# Mutating a minibinder against a serine/threonine-protein phosphatase

Our target was a serine/threonine-protein phosphatase from Rhabditida: MNVPKVTPAPIQAQPTAVGVGRAGGKDSKDSKKSLRETFLKKHLQFRDGEDINYKAKELFGVIREMKDIIASESSLLEVRAPCVIVGDIHGQYEDLHRMFIMTGRNGRSGATMRRYLFLGDYVDRGPHSLECICCLFAYKLAFPKMFNLLRGNHEAAFINKNYGFYQELKDRFDEPQALLLWKMFNDVFDYLPLAALVHGKILCMHGGIGPRLNTLDDIRNV

We started from this binder: MRLVRLRAESYRNSDGERRRIFDLEFELKNGETIEVVVPMDDPDESERELEAIKENMTALLDEAES

Predicted complex (target, then binder):
């Protein structure tokens, strides 16, 4: 019998990755690192025809951790080249995964090796706003220096109440939880940076990519 | 500084919608790259949007490196 027992129920790579990447401090790791790792694992692959089953309690924890990270960042990010700048997503979860593969190397996802700058508009219009924003949060929590998230027009409560995101939450959670989650997401959105300076010279913000900040001073004088 | 690679992926999602994603790679004077990845909301207008992105990025990168 050369075939080992049927594969272990979890993921085949997790024993190796967990054992190598998780040495030390198990109790402290289990509180925060377990949440981040478990949440990221939900988003590593696109699975056609399946919504991710999010529990509200898990999202409360994720959103709270994201607020801490985002609130500690400057309202103007500095992002080094090389990097990948990403336009509007609008709830297109399969697009997001395909972009990670397109920007990867040798069949490996770019999400594990590239620096990203997302220009906003993660939610609304498309059908999977929750998966999109949760995926980006998962990667930001795991790799905070490699994932940079700007605020778009749709990361505002007044907009995303009416253009898809809030309704998506109401479709997936009971009404009290949906309202609370919606408020908690928008509390994070309110802290998202507005702009990034790429390569020290290129100003990026939602709706445009421009020269560096000195040119903004010129526009101000108009 | 200069566009060194343009890639596009087209597919049909589970809802039957055509999707198109452009990936534009620009090389800076120092040899490092900036990629711009643009998923399109309207694949029927994607060529016009692509040309606008190419022109805007080329001009902005040239000015930033001038």
């Amino acid at each position: 019998m050369n075939v080992p027992k049927v594969t272990p129920a979890p993921i085949q790579a997790q024993p190796t990755a967990v054992g190598v990447g998780r040495a030390g401090g198990k109790d402290s790791k289990d509180s925060k690192k377990s949440l981040r790792e478990t949440f990221l694992k939900k988003h590593l692959q696109f699975r056609d025809g399946e919504d991710i089953n999010y529990k509200a309690k898990e999202l409360f924890g994720v959103i709270r951790e994201m607020k801490d990270i985002i609130a500690s960042e400057s309202s103007l990010l500095e992002v080094r080249a090389p990097c990948v700048i990403v336009g509007d997503i609008h709830g297109q979860y399969e697009d997001l995964h395909r972009m990670f593969i397109m920007t990867g190397r040798n069949g490996r996802s770019g999400a594990t090796m590239r620096r990203y700058l997302f220009l906003g508009d993660y939610v609304d219009r498309g059908p999977h706003s929750l998966e999109c924003i949760c995926c980006l949060f998962a990667y930001k929590l795991a790799f905070p220096k490699m994932f940079n998230l700007l605020r778009g027009n749709h990361e505002a409560a007044f907009i995303n109440k009416n253009y898809g995101f809030y309704q998506e939450l109401k479709d997936r959670f009971d009404e009290p939880q949906a309202l609370l989650l919606w408020k908690m997401f928008n509390d994070v959105f309110d802290y998202l940076p507005l702009a990034a300076l790429v390569h020290g010279k290129i100003l990026c913000m939602h709706g445009g990519i421009g020269p560096r900040l000195n040119t903004l001073d010129d526009i101000r004088n108009v | 500084m200069r566009l060194v690679r343009l890639r596009a992926e087209s597919y049909r999602n589970s809802d039957g919608e055509r999707r198109r994603i452009f990936d534009l790679e620009f090389e800076l004077k120092n040899g490092e790259t900036i990629e711009v990845v643009v998923p399109m909301d309207d694949p029927d207008e994607s060529e016009r949007e692509l040309e606008a992105i190419k022109e805007n990025m080329t001009a902005l990168l040239d000015e930033a490196e001038s």

Every structure and binding outcome here was computed, and none was measured.

## E9W, E35Y and A64D

I'd call E to W at position 9, E to Y at position 35 and A to D at position 64 a predicted loser for binding. Both glutamates gave up salt bridges, to target R98 and R114 respectively. Those losses probably outweighed new contacts at binder S14 and a bridge from D64 to target K201.

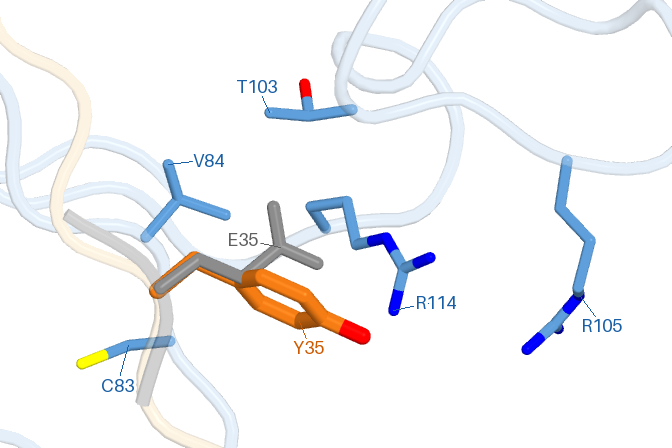
E35Y near target V84 and R114, with the old side chain gray, the new one orange and target residues blue. Here and below, any dashes link polar atoms that lie close in one sampled model; the discussion ignores those that don't recur across predictions.

## S14N and E32W

Next came S to N at position 14 with E to W at position 32, which appeared to impair modeled binding severely. Binder S14 had only grazed the target, while E32 had rested against target A81 and P82. Tryptophan may have been too bulky there, but no reliable pose emerged to show it.

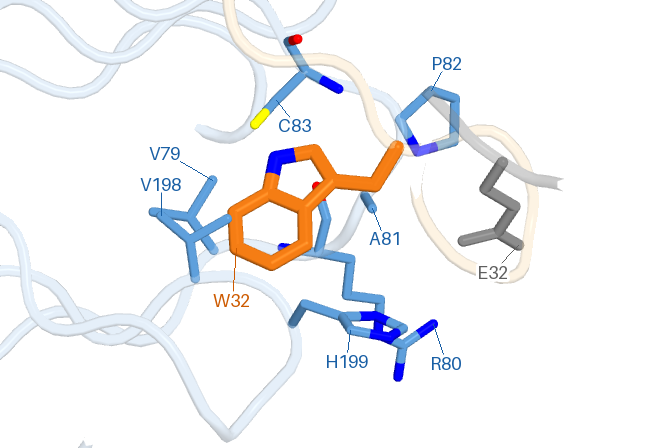
E32W overlaid on the parent's pose, near target A81 and P82.

## R19H and L60F

Here's what R to H at position 19 and L to F at position 60 did: they sharply lowered predicted affinity. The mutant could not be placed with confidence. Histidine, shorter and mostly neutral, probably could not replace R19's salt bridge to target D95, and phenylalanine may have crowded target G210.

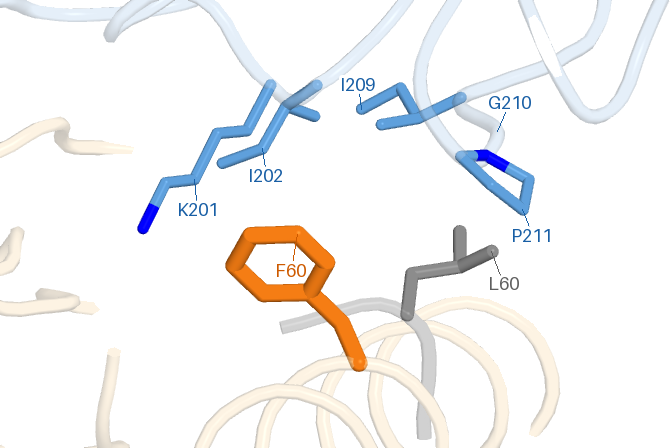
L60F overlaid on the parent's pose, near target G210 and P211.

## Y11K, D41E and L61W

With Y to K at position 11, D to E at position 41 and L to W at position 61, predicted engagement faded. K11 lost tyrosine's hydrogen bonds to target D95 and put a positive charge beside target R98. E41 dropped a salt bridge to target R125, and W61 left target I202. New hydrogen bonds from binder N13 apparently could not compensate.

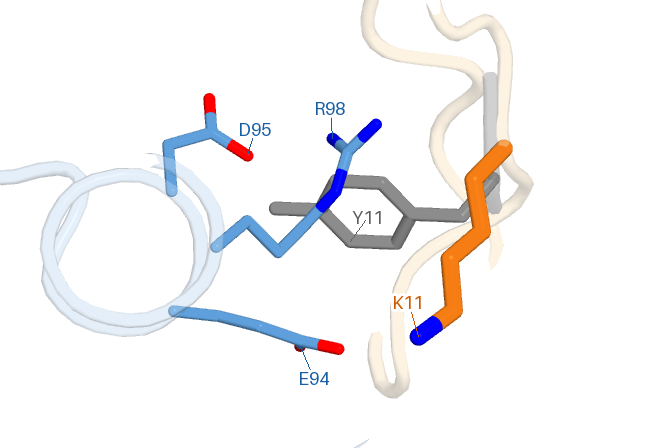
Y11K beside target E94, D95 and R98.

## E32N, E35I and L61M

For E to N at position 32, E to I at position 35 and L to M at position 61, the predicted outcome was a large loss of affinity. I35 kept its backbone hydrogen bonds but had no charge to pair with target R114. M61 lost target I202, and the pose shifted, suggesting that those backbone bonds alone were not enough.

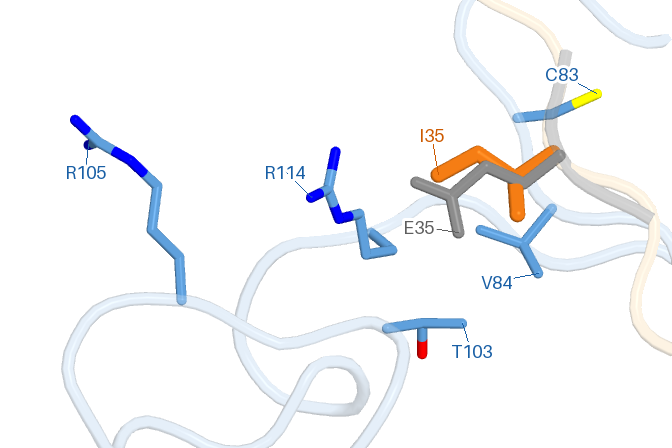
E35I near target C83, V84 and R114.

## R19N and E32I

Following R to N at position 19 and E to I at position 32, the target was expected to be bound far worse than by the parent sequence. No dependable pose emerged. Removing the charge that paired with target D95 was a plausible cause, though inseparable from the change beside target P82.

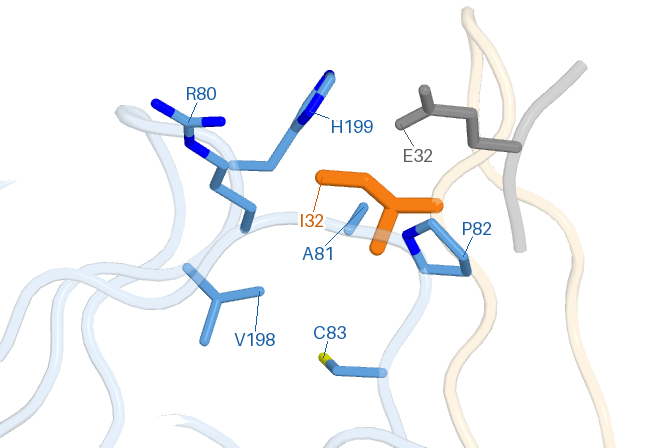
E32I overlaid on the parent's pose, near target A81 and P82.

## S14D, R19F and L28I

I'd call S to D at position 14, R to F at position 19 and L to I at position 28 a heavy loser for predicted binding. The pose was uncertain, so I could only infer why. Target D95 lost its arginine partner, D14 may have repelled target D48 and E94, and isoleucine may have disturbed packing against target H199.

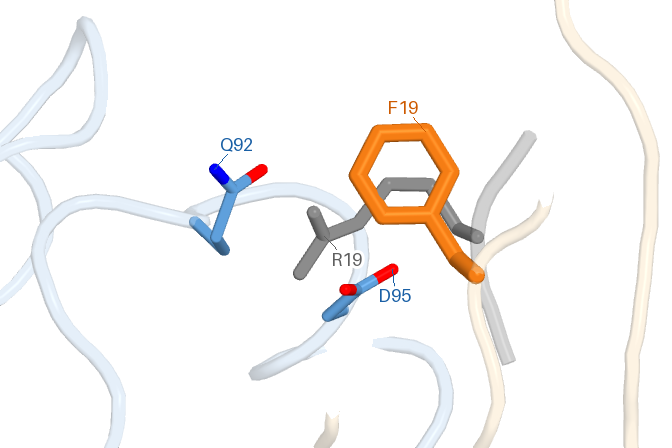
R19F with target Q92 and D95.

## R7M and A8S

Modeled here were R to M at position 7 and A to S at position 8, and they appeared to leave binding about the same. M7 lost a hydrogen bond to the backbone of target M102, while position 8 had hardly participated. That bond seemed dispensable, and the parent sequence stayed.

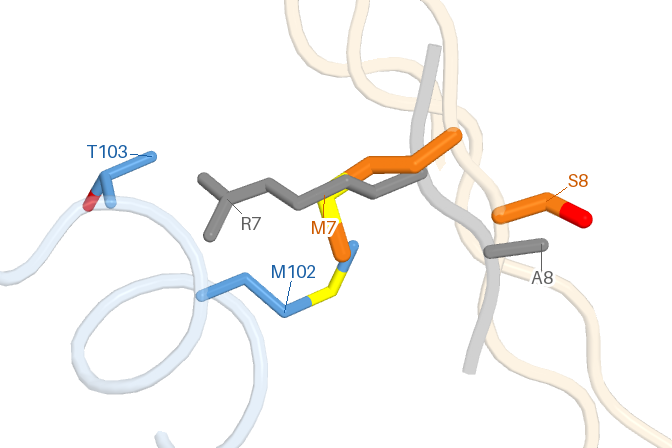
R7M and A8S near target M102 and T103.

## E35D and P39F

Here's what E to D at position 35 and P to F at position 39 did: they raised predicted affinity. The shorter D35 kept the salt bridge to target R114 and the backbone bonds to target C83 and I85. F39 retained proline's contacts with target D95 and M99 and also reached V86, plausibly filling hydrophobic space. Neither mutation was tested alone, and both entered the parent sequence.

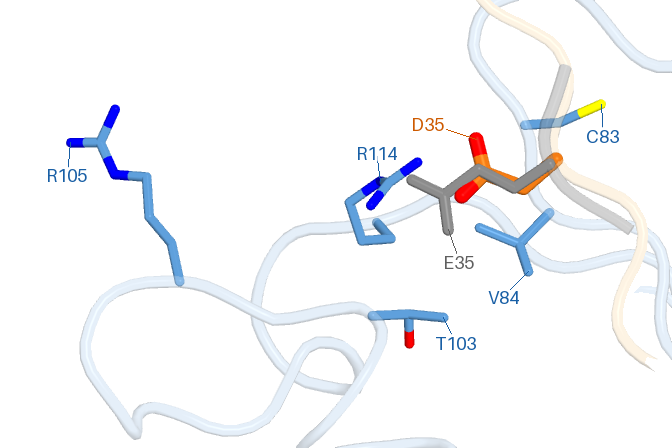
E35D near target C83, V84 and R114.

## I21D and V37T

With I to D at position 21 and V to T at position 37, predicted engagement fell steeply, leaving no trustworthy pose. I21 had lain against target D95, R98 and M102, and V37 against target V86 and M99. Polar replacements probably suited this packing poorly, especially an acid beside target D95.

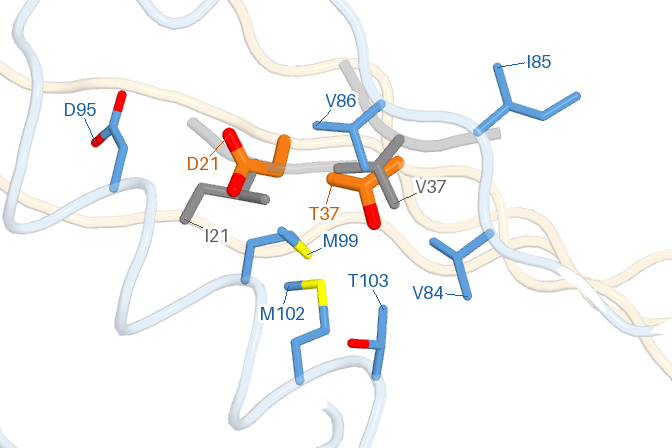
I21D and V37T overlaid on the parent's pose, near target V86, D95, M99 and M102.

## L60R, L61F and A64L

For L to R at position 60, L to F at position 61 and A to L at position 64, the prediction was a loss of affinity. R60 gave up packing against target I209, while F61 still met target I202. L64 traded target K201 for I202 and P211. A charge at position 60 may have been the costly part.

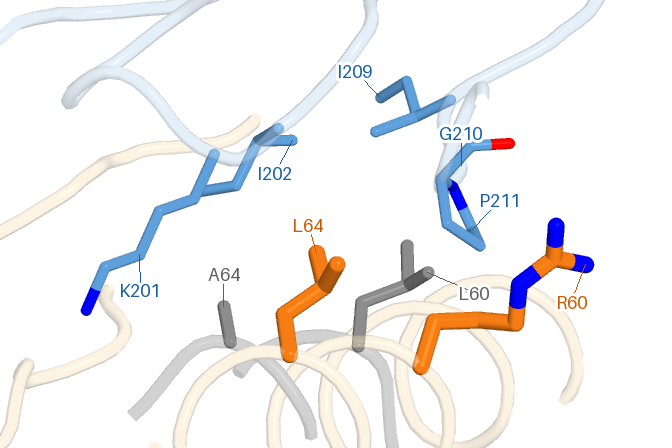
L60R and A64L near target K201, I202, I209 and P211.

## Y11H and L61Q

Following Y to H at position 11 and L to Q at position 61, predicted binding was far worse than the parent's, with no convincing pose. Histidine may have fallen short of target D95, which tyrosine had hydrogen-bonded, and polar glutamine was probably a poor partner for target I202.

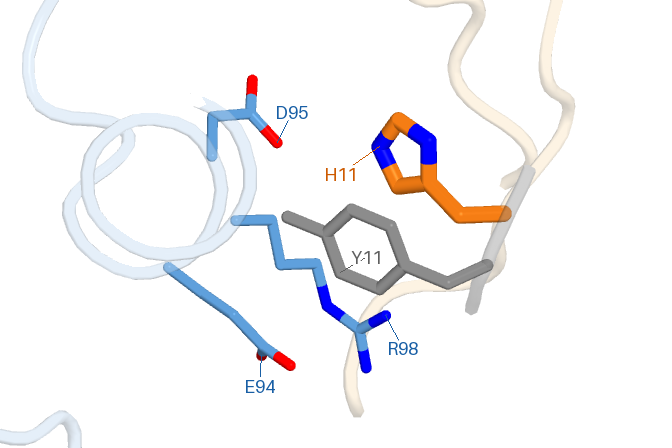
Y11H overlaid on the parent's pose, beside target E94, D95 and R98.

## N30T, E32Q and I34W

I'd call N to T at position 30, E to Q at position 32 and I to W at position 34 a major loser for predicted binding. Position 30 stayed out of contact, and Q32 lost target A81. W34 touched more of the target, yet binder T33 lost its backbone bond to target C83, and binder I21 and L28 lost packing. The large ring may have pried the paired strands apart.

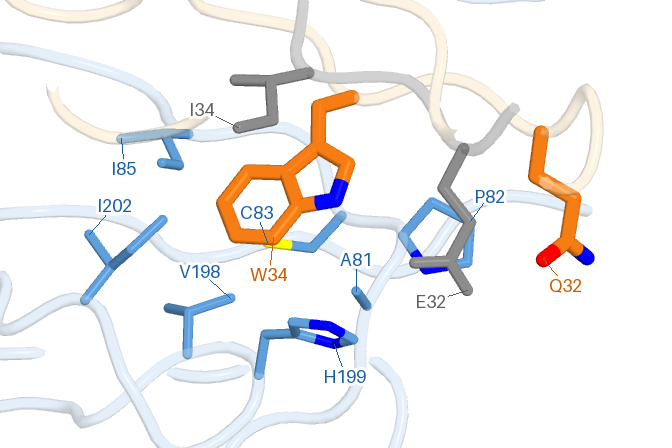
I34W and E32Q near target P82, C83, I85 and V198.

## S14R, D23V and E63D

This mutant combined S to R at position 14, D to V at position 23 and E to D at position 63, and appeared to impair modeled binding. R14 gained a hydrogen bond to target H128, V23 added target T103 to its packing, and position 63 remained unengaged. The contacts did not explain the decline.

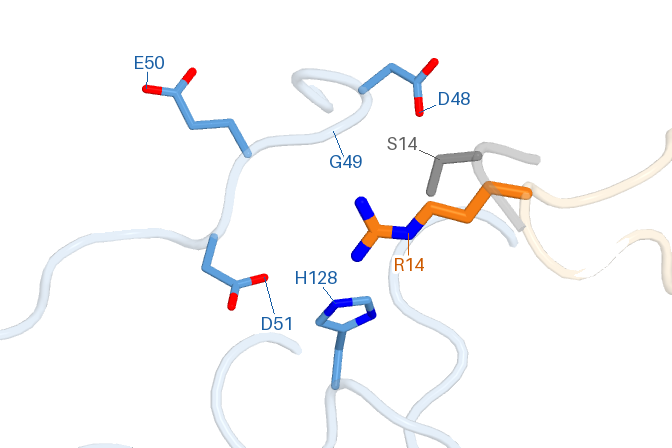
S14R near target D48 and H128.

## N13Y, L60M and E63D

Here's what N to Y at position 13, L to M at position 60 and E to D at position 63 did: they greatly lowered predicted affinity. N13 had only brushed target Q92 and E94, L60 had leaned on target I209, and E63 had lacked a stable partner. Without a credible pose, the cause remained unclear.

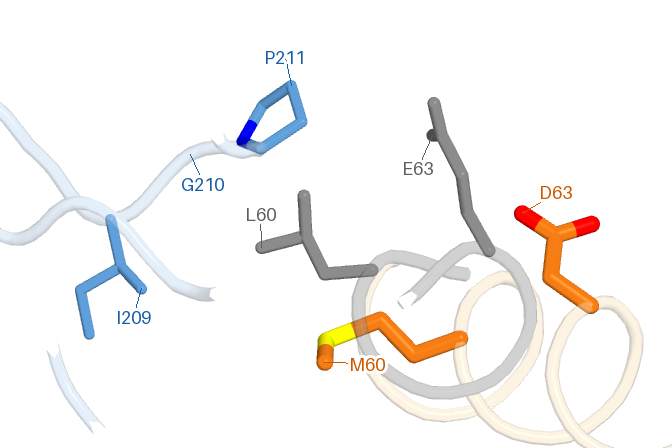
L60M and E63D overlaid on the parent's pose, near target I209, G210 and P211.

## R7Q, A59R and L60V

With R to Q at position 7, A to R at position 59 and L to V at position 60, predicted engagement intensified. Q7 kept the hydrogen bond to target M102's backbone, and R59 made no lasting contact. V60 exchanged target I209 for I202, G210 and P211, perhaps seating the helix better. Binder E25 gained a salt bridge to target R105, although binder R5 also came near that positive charge. No mutation earned sole credit, and all three were carried forward.

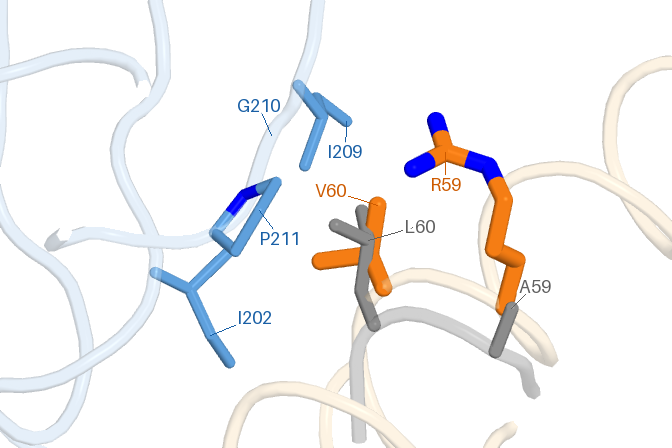
L60V and A59R with target I202, I209, G210 and P211.

## The design carrying R7Q, E35D, P39F, A59R and L60V

That mutant was the best overall, with a confidently modeled interface and far better predicted binding than the start: MRLVRLQAESYRNSDGERRRIFDLEFELKNGETIDVVVFMDDPDESERELEAIKENMTRVLDEAES

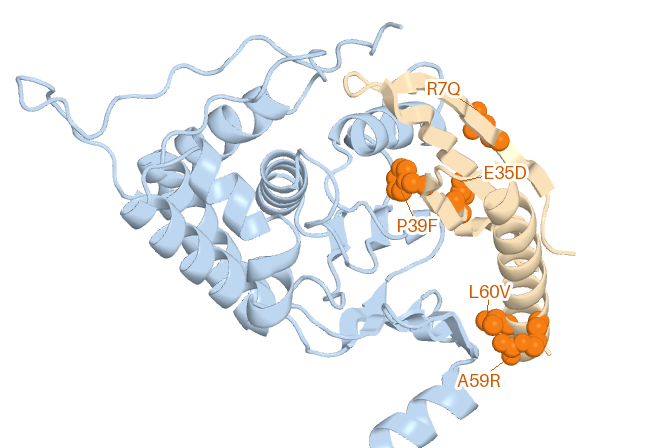
The final complex, with the target pale blue, the binder pale orange and side chains changed from the start as orange spheres.

So what did this target want? The predictions favored a binder strand whose positions 33, 35 and 37 paired with the backbone of target C83, I85 and G87. Its side chains offered an acid at position 35 for target R114, with hydrophobic I34, V37 and F39 covering target I85, V86 and M99.

Nearby, they favored binder E9 opposite target R98, Y11 and R19 bonding to target D95, and nonpolar I21 against target M102. On the binder's helix, modest aliphatic side chains, V60 and L61, suited the surface around target I202.

Because mutations always came in groups, the warnings remained inferences. The predictions argued against removing the salt bridges at binder positions 9, 19 and 35, replacing Y11 or E32, putting polar residues at 21, 37, 60 or 61, and forcing tryptophan into position 34.